A minibinder for the surface loops of a deaminase

A site made of loops poses a mixed chemical problem. Small nonpolar side chains lie among charged groups and exposed peptide bonds, and a binder has to cover the former while compensating the latter for any water it displaces. The target here, 2-iminobutanoate/2-iminopropanoate deaminase from Actinomycetes, presents such a site to a helical minibinder of 63 residues.

Target sequence: MNDIVGHTDRAPRPAGPYSQSRRRGSVVACAGQAGIRADGSVAEGFVLQFRQTLENLRETLAASGADLTDVIQVRVFLTDPAQFAEMNEVYADFFTDPLPVRTTVTVTLPAPLLVEADLLAVVAD

Starting binder sequence: DEDLYSEASLYVLLFMLEIAAKYEGTDDIDEVFNDYFKNFDPELRKKRLKNFKEFKKRYYAEQ

Predicted structure:
């Protein structure tokens, strides 16, 4: 049985009662990540924040034995819908065919955070 | 000084560590800071803690 509580020092430590990622069998879920580096510093501007978000998710996926090619679903949370085009540009550097499904919504985040994302992966046998 | 946190980083960090401290049942946010970054370079952590403490003091004074 493959049951993992994913943890890595290469992404921000959780600030509450949750795991960075969890694996049960083939399924990996990652907690939301934002544009915050492992050392607590915030990336400047939308592009760098979203890139950092996706890099953090790559790390927490790896902590549970998965990578971006295993991802089937992504949720992106934006503070400003005007960021949609930049979001797509950064996103395309991390995800290739076959693309995961995606939901994008507008939310409030603690300033100065501009974007957050989470994901779900299924590891092939 | 490039080793120090930006104001944006300090604001987010205070928000996050206040939540963590409350969850852990402590008022000592500085101790939570040290625990969260215990695996980072100790000299840099000390410098950044001083930076964080001064920001925290200003922030609470303005509330």
């Amino acid at each position: 049985m493959n049951d993992i509580v994913g943890h890595t020092d290469r992404a921000p430590r959780p600030a509450g009662p949750y795991s960075q990622s969890r694996r049960r069998g083939s399924v990996v879920a990652c907690a939301g990540q934002a544009g915050i580096r492992a050392d607590g510093s915030v990336a400047e501007g939308f592009v760098l924040q979203f890139r950092q978000t996706l890099e953090n998710l790559r790390e927490t996926l790896a902590a549970s034995g998965a990578d971006l090619t295993d991802v089937i679903q992504v949720r992106v949370f934006l503070t400003d819908p005007a960021q949609f085009a930049e979001m797509n540009e950064v996103y395309a550097d991390f995800f290739t065919d076959p693309l995961p499904v995606r939901t994008t919504v507008t939310v409030t985040l603690p300033a100065p955070l501009l974007v957050e994302a989470d994901l779900l992966a299924v590891v092939a046998d | 000084d490039e080793d120090l946190y930006s104001e944006a980083s300090l604001y987010v960090l205070l928000f996050m560590l206040e939540i963590a401290a409350k969850y852990e049942g402590t008022d000592d946010i500085d101790e939570v800071f040290n625990d969260y970054f215990k695996n980072f370079d100790p000299e840099l952590r000390k410098k950044r803690l001083k930076n964080f403490k001064e920001f925290k003091k200003r922030y609470y004074a303005e509330q």

All structures and binding effects described here are computed predictions, not experimental measurements.

At the start, the binder's first helix lies against target Ala15 and Pro17, Ile36 and Val42, and the stretch from Pro110 to Leu113. Binder Tyr5 and Ser9 hydrogen-bond to the backbone of target Asp39 and Val42, respectively. The second helix, the following loop and the third helix face a more charged surface that includes target Asp9, Arg13 and Asp39. Each candidate carries mutations in the binder and is compared with the baseline, the best design so far.

The first candidate combines Ala8→Gly, Tyr36→His and Arg48→Asn, one in each helix. Ala8 rests on target Pro112, Tyr36 lies against target Arg13 and Ala15, and Arg48 forms a salt bridge with target Asp39. Predicted binding is far weaker, and the candidate is set aside. Gly8 only grazes the proline, His36 stays on target Arg13 and hydrogen-bonds to its backbone, and Asn48 has no lasting partner. Binder Val12 also loses target Ile36 and Pro112. Lost charge pairing and looser packing could both contribute.

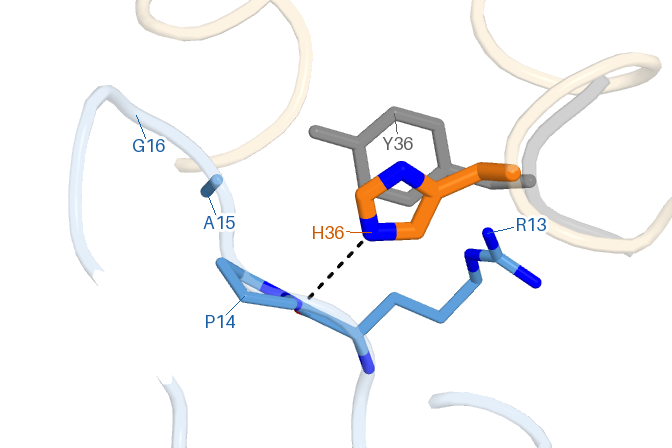
Tyr36→His near target Arg13, Pro14 and Ala15, with the old side chain in gray, the new one in orange and target residues in blue. These views use one predicted model apiece and draw its polar contacts as dashes; the text counts only contacts that most of the models share.

Asp35→Leu replaces a second-helix residue that holds target Arg13 through a salt bridge and a hydrogen bond from its own backbone. The mutation is predicted to destabilize the complex and is not kept. Leu35 makes no persistent contact, and binder Met16 and Tyr36 both slip off target Ala15. Leucine cannot pair with arginine, and the disturbance appears to spread to nearby packing.

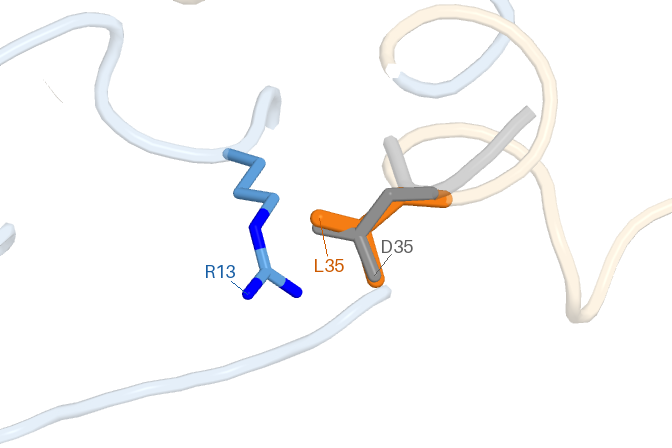
Asp35→Leu beside target Arg13.

Arg48→Asn is next made alone, changing the third-helix partner of target Asp39. Predicted binding is much weaker, so Arg48 stays. The candidate has no reliable placement on the target from which to read contacts. Asparagine is probably too short, as well as uncharged, to replace the salt bridge, and this mutation could by itself account for the first candidate's result.

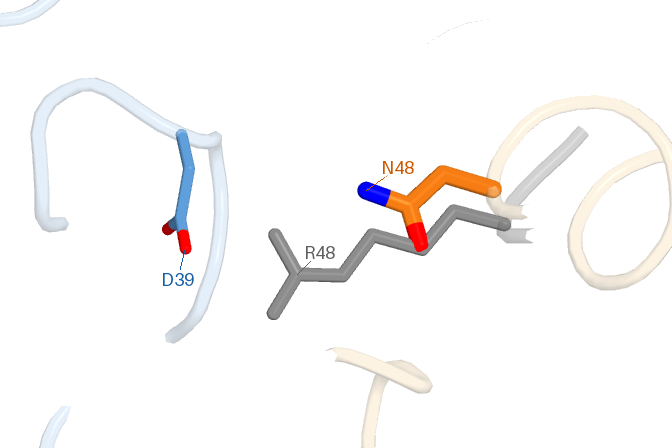
Arg48→Asn beside target Asp39.

Glu31→Ala alters a second-helix position with no lasting target contact. It is predicted to stabilize the complex and becomes part of the baseline. Ala31 does not engage the target either, and the salt bridge from binder Asp35 to target Arg13 disappears, so the contacts do not explain the gain. Alanine's preference for helices is one possible cause.

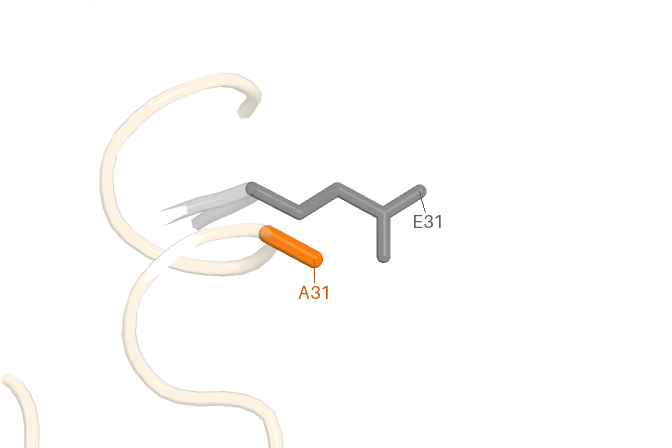
Glu31→Ala, with no target residue near enough to be shown.

In the first helix, Met16→Ala shortens a side chain that rests on target Ala15. Predicted binding is weaker, and the baseline stands. Ala16 scarcely reaches that residue, which suggests that the position needs some length to fill the space. The salt bridge from binder Asp35 returns without making up the loss.

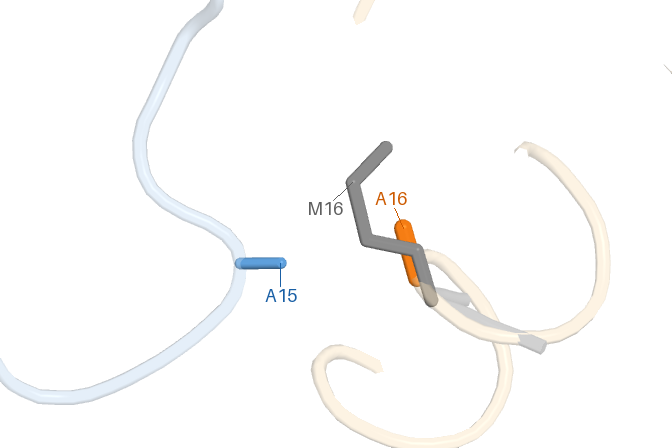
Met16→Ala beside target Ala15.

Tyr11→Phe, Phe15→Asp and Phe40→Asn come together. In the first helix, Tyr11 covers target Ala111 and Phe15 covers target Pro110, while the loop residue Phe40 lies over target Ala38 and Asp39. The set is predicted to destabilize the complex greatly and is discarded. Phe11 loses steady contact, and Asp15 and Asn40 only brush the target, although binder Asp35 and Tyr36 gain polar contacts. Small polar groups are probably poor substitutes for broad rings here, but the individual costs cannot be separated.

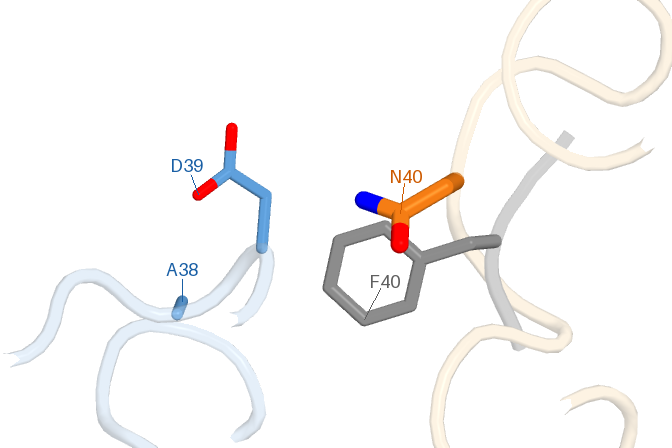
Phe40→Asn beside target Ala38 and Asp39.

Met16→Arg puts a long, charged side chain in place of the methionine on target Ala15. Predicted binding is stronger, and Arg16 joins Ala31 in the baseline. It keeps the alanine contact, reaches target Ile36 and hydrogen-bonds to the backbone of target Arg13. Binder Tyr36 leaves target Ala15 and moves its hydrogen bond from the backbone of target Arg13 to that of Pro14. Binder Tyr23 gains target Gly16, and binder Asp35 recovers its salt bridge. Arginine likely suits this loop because its aliphatic stem packs like methionine while its tip donates to an exposed carbonyl.

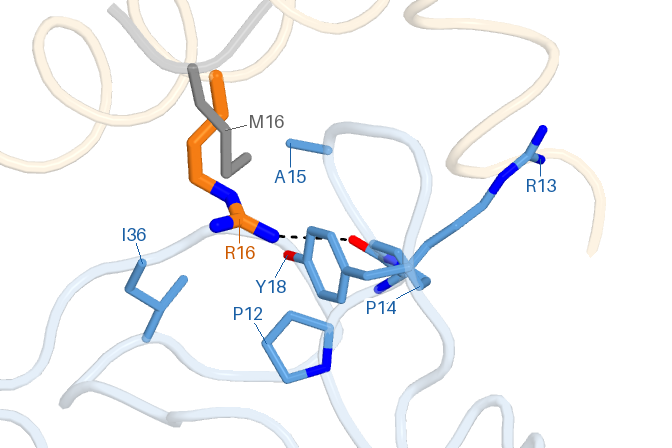
Met16→Arg among target Arg13, Pro14, Ala15 and Ile36.

Another candidate carries Phe37→His, Asn39→His and Arg48→Ala. Binder Phe37 lies against target Asp39 and Gly40, binder Asn39 hydrogen-bonds to target Asp9, and Arg48 pairs with target Asp39. A large destabilization is predicted, and none of the mutations is kept. No dependable bound arrangement emerges. This echoes the earlier removal of Arg48, though the histidines may add to the damage.

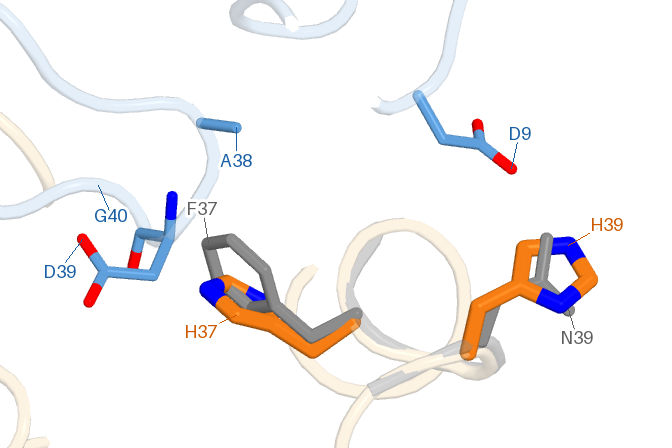
Phe37→His and Asn39→His, laid onto the earlier design's pose, near target Asp9, Ala38, Asp39 and Gly40.

Tyr36→Phe removes the hydroxyl from a ring that sits on target Arg13 and Pro14 and hydrogen-bonds to the proline's backbone. Predicted binding is essentially unchanged, so the baseline retains tyrosine. Phe36 lies against target Arg13, Pro14 and Ala15. The hydrogen bond seems to be worth little on balance, perhaps because water serves those groups equally well.

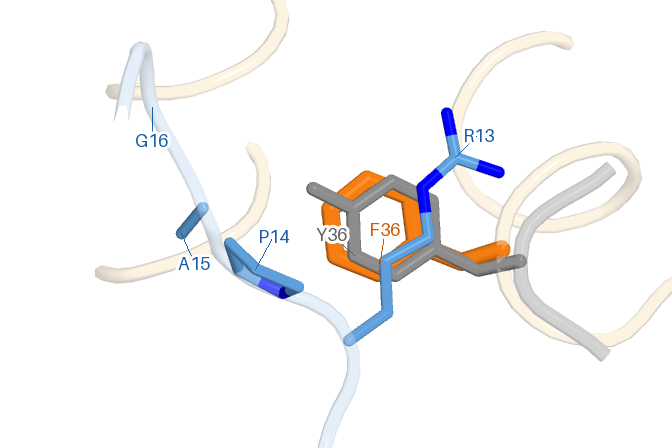
Tyr36→Phe near target Arg13, Pro14 and Ala15.

Val12→Trp, Phe15→Leu and Ile19→Pro all fall in the first helix. Val12 nestles among target Ile36, Val42, Pro112 and Leu113, Phe15 covers target Pro110, and Ile19 lightly touches target Ala15. Predicted binding is far weaker, and the candidate is dropped. Trp12 keeps the valine's neighbors, but Leu15 only skims target Pro110 and Ala111, and Pro19 has no steady contact. Binder Arg16 and Tyr23 also lose some packing. Proline may distort the helix, tryptophan may crowd its niche and leucine may cover too little, but no single cause is isolated.

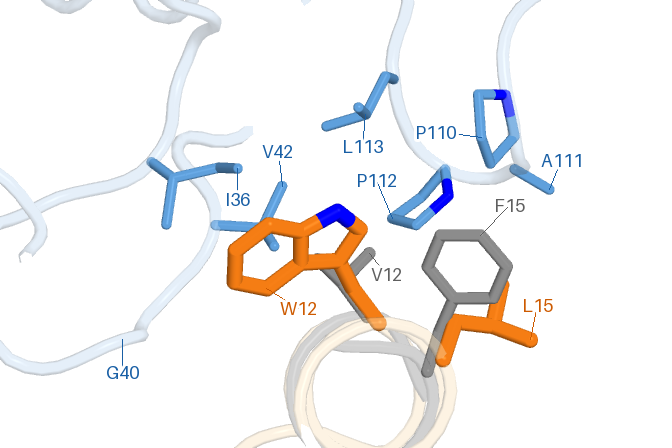
Val12→Trp and Phe15→Leu among target Ile36, Val42, Pro110, Pro112 and Leu113.

Phe15→Trp enlarges the ring over target Pro110. The predicted stability of the complex stays about the same, and Phe15 remains. Trp15 covers the same proline without finding new partners, so either aromatic face appears sufficient.

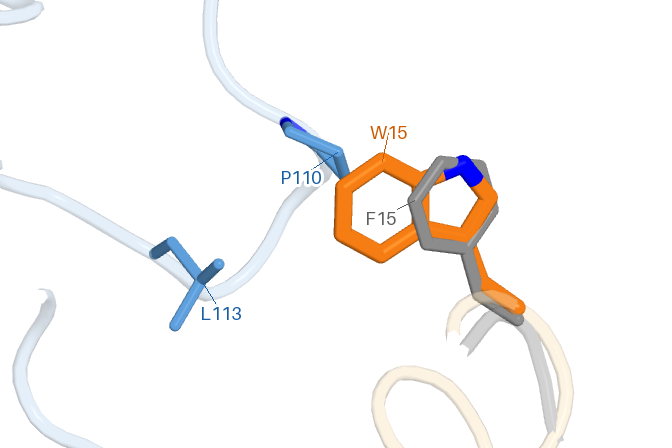
Phe15→Trp beside target Pro110 and Leu113.

Ala8→Gly and Tyr36→His return, now with Arg45→Leu. Ala8 touches target Pro112, Tyr36 engages target Arg13 and Pro14, and Arg45 in the third helix has no regular partner. Predicted binding holds level, leaving the baseline as it is. Gly8 grazes target Val42 and Pro112, His36 rests on target Arg13, and Leu45 stays unengaged. Unless the leucine compensates for them, the two repeated mutations seem tolerable, which again implicates Arg48→Asn in the first candidate.

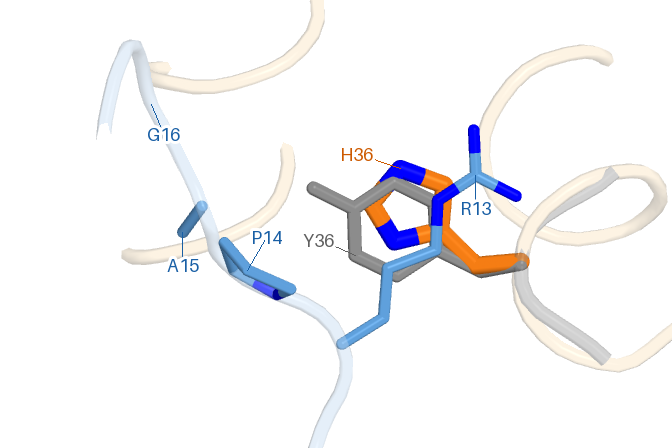
Tyr36→His alongside target Arg13 through Gly16.

The next candidate combines Arg16→Met, Ile19→Ala and Phe40→Tyr. Arg16 contacts target Ala15, Ile36 and the Arg13 backbone, Ile19 brushes target Ala15, and Phe40 covers target Ala38 and Asp39. Together they are predicted to destabilize the complex severely and are rejected. Met16 keeps only target Ala15, Ala19 loses contact, and binder Tyr23 and Tyr36 give up some packing. Tyr40 adds hydrogen bonds to the backbone of target Ala38 and Asp39 without rescuing the candidate. Undoing the favorable arginine probably explains part of the loss.

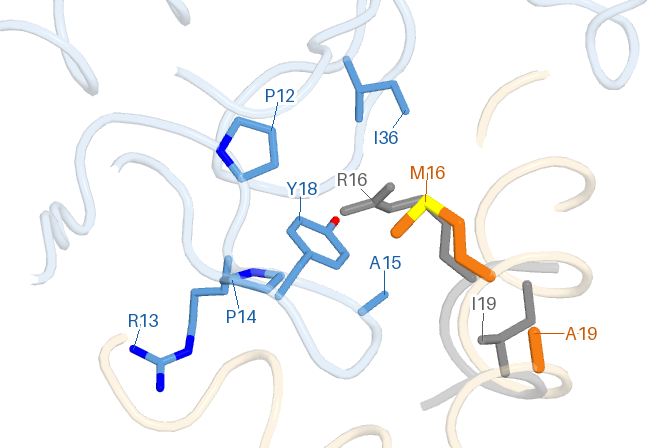
Arg16→Met and Ile19→Ala near target Arg13, Ala15 and Ile36.

Tyr11→Arg exchanges the ring on target Ala111 for a flexible cation. No appreciable change in binding is predicted, and the mutation is not adopted. Arg11 hardly meets the alanine, suggesting that this contact contributes little.

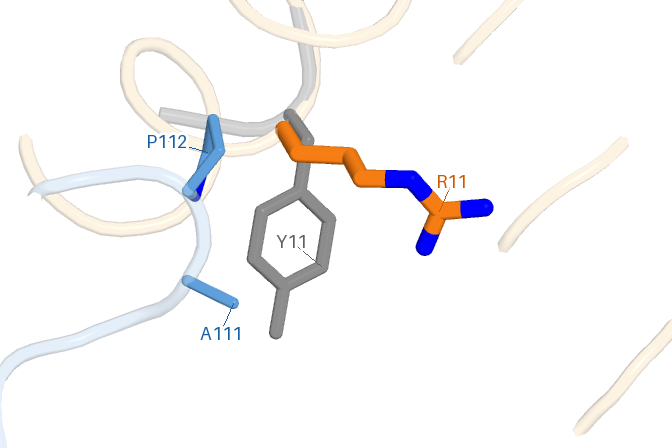
Tyr11→Arg beside target Ala111 and Pro112.

Ala8→Gly and Tyr36→Phe are then combined with Glu24→Arg. Ala8 rests on target Pro112, Tyr36 engages target Arg13 and Pro14, and Glu24 in the first helix just reaches target Arg13. Predicted binding is stronger, and all three enter the baseline. Gly8 makes only glancing contacts, Arg24 has no steady partner, and Phe36 stays on target Arg13. A hydrogen bond appears between the backbones of binder Ala20 and target Ala15, while binder Val12 loses target Pro112 and binder Arg16 loses target Ile36. The helix may have settled differently against the loops. Glu24→Arg is the only mutation not seen before, but it is not tested alone, so the gain belongs to the combination.

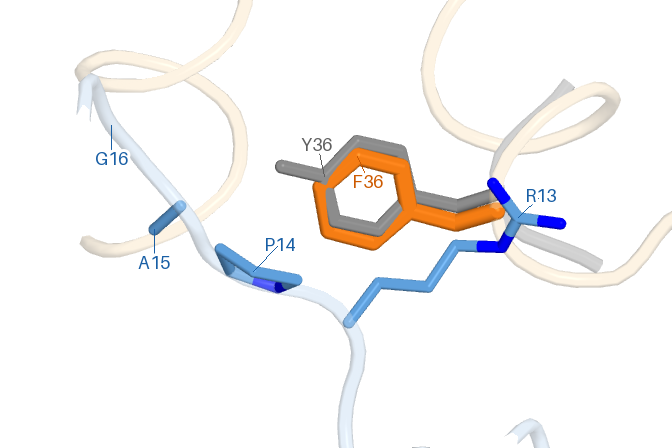
Tyr36→Phe alongside target Arg13 through Gly16.

Phe15→Ile substitutes a branched aliphatic side chain for the ring on target Pro110. Predicted binding is much weaker, and phenylalanine is retained. The binder can no longer be placed with confidence. Since tryptophan is tolerated here, the proline seems to call for an aromatic face, with hydrophobicity alone being insufficient.

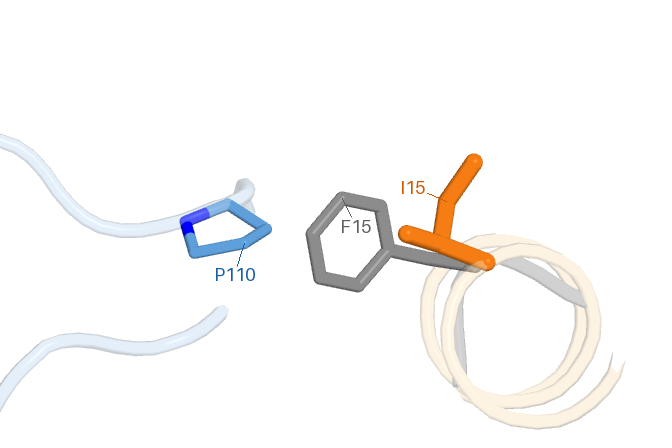
Phe15→Ile, laid onto the earlier design's pose, beside target Pro110.

Arg16→Tyr replaces the side chain that touches target Ala15 and hydrogen-bonds to the backbone of target Arg13. It is predicted to destabilize the complex greatly, so arginine stays. Tyr16 lies against target Ala15 and Ile36, and binder Val12 regains target Pro112, but the hydrogen bond is gone. Added packing apparently cannot replace a well-placed donor.

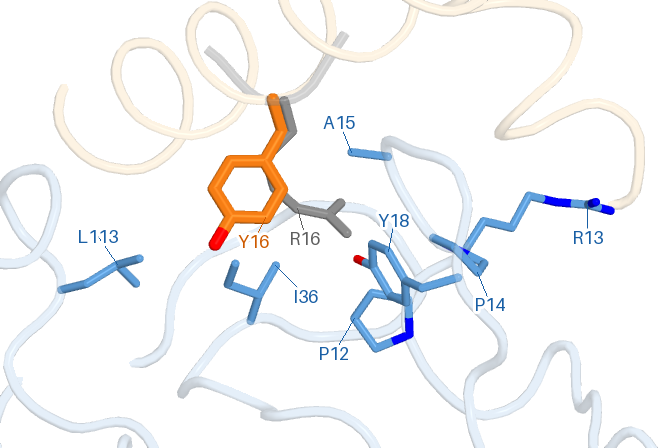
Arg16→Tyr among target Arg13, Ala15, Ile36 and Leu113.

Phe36→Tyr restores the hydroxyl to the ring on target Arg13. Predicted binding is about the same, and the baseline keeps phenylalanine. Tyr36 again hydrogen-bonds to the backbone of target Pro14, and binder Arg16 recovers target Ile36. The exchange is thus neutral in both directions, consistent with a dispensable hydroxyl.

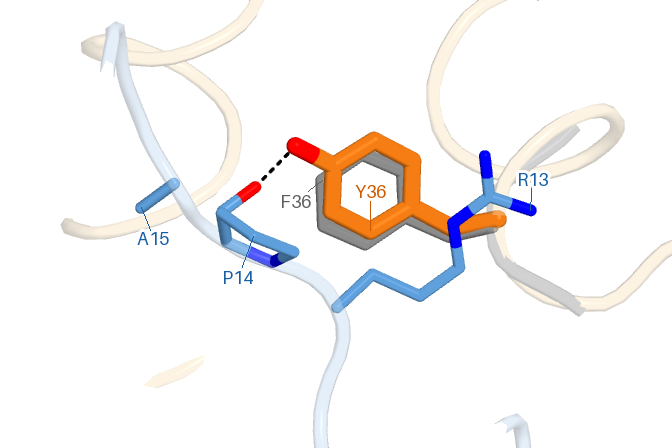
Phe36→Tyr near target Arg13, Pro14 and Ala15.

The best design overall carries Ala8→Gly, Met16→Arg, Glu24→Arg, Glu31→Ala and Tyr36→Phe. Its predicted binding is far stronger than that of the starting design, and its interface is modelled with confidence.

Final binder sequence: DEDLYSEGSLYVLLFRLEIAAKYRGTDDIDAVFNDFFKNFDPELRKKRLKNFKEFKKRYYAEQ

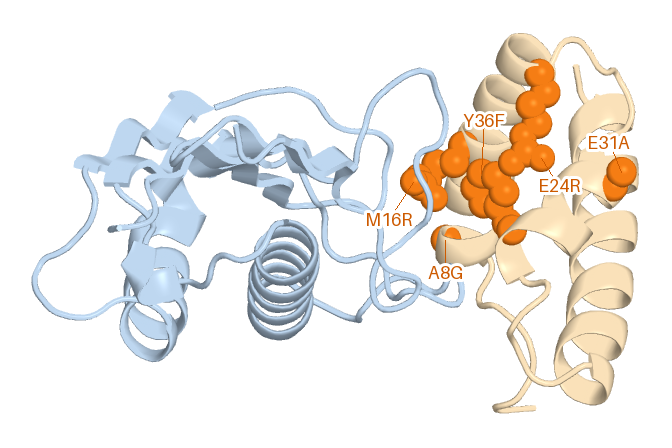
The whole final complex, with the target in pale blue, the binder in pale orange and side chains that differ from the start as orange spheres.

Against this target, the predictions favor an arginine at binder position 48 to pair with target Asp39, an arginine at 16 to cover target Ala15 and reach the backbone of target Arg13, and an aromatic ring at 15 over target Pro110. They disfavor asparagine at 48, alanine or tyrosine at 16, isoleucine at 15 and leucine at 35, although Asp35 has no steady target contact in the final complex. Binder Val12, Ile19, Phe37, Asn39 and Phe40 also line the interface, but the case for keeping them, and for avoiding proline in the first helix, rests on combined mutations. The contacts of binder Tyr5, Ser9, Ala20 and Tyr23 remain untested.

The predictions allow more freedom at binder position 11, and accept either phenylalanine or tyrosine at 36. They also favor alanine at 31, away from the target, and Gly8, Arg24 and Phe36 as a set. Extra hydrogen bonds or packing do not reliably strengthen predicted binding, least of all when they come at the expense of the arginines at 16 and 48 or the ring at 15.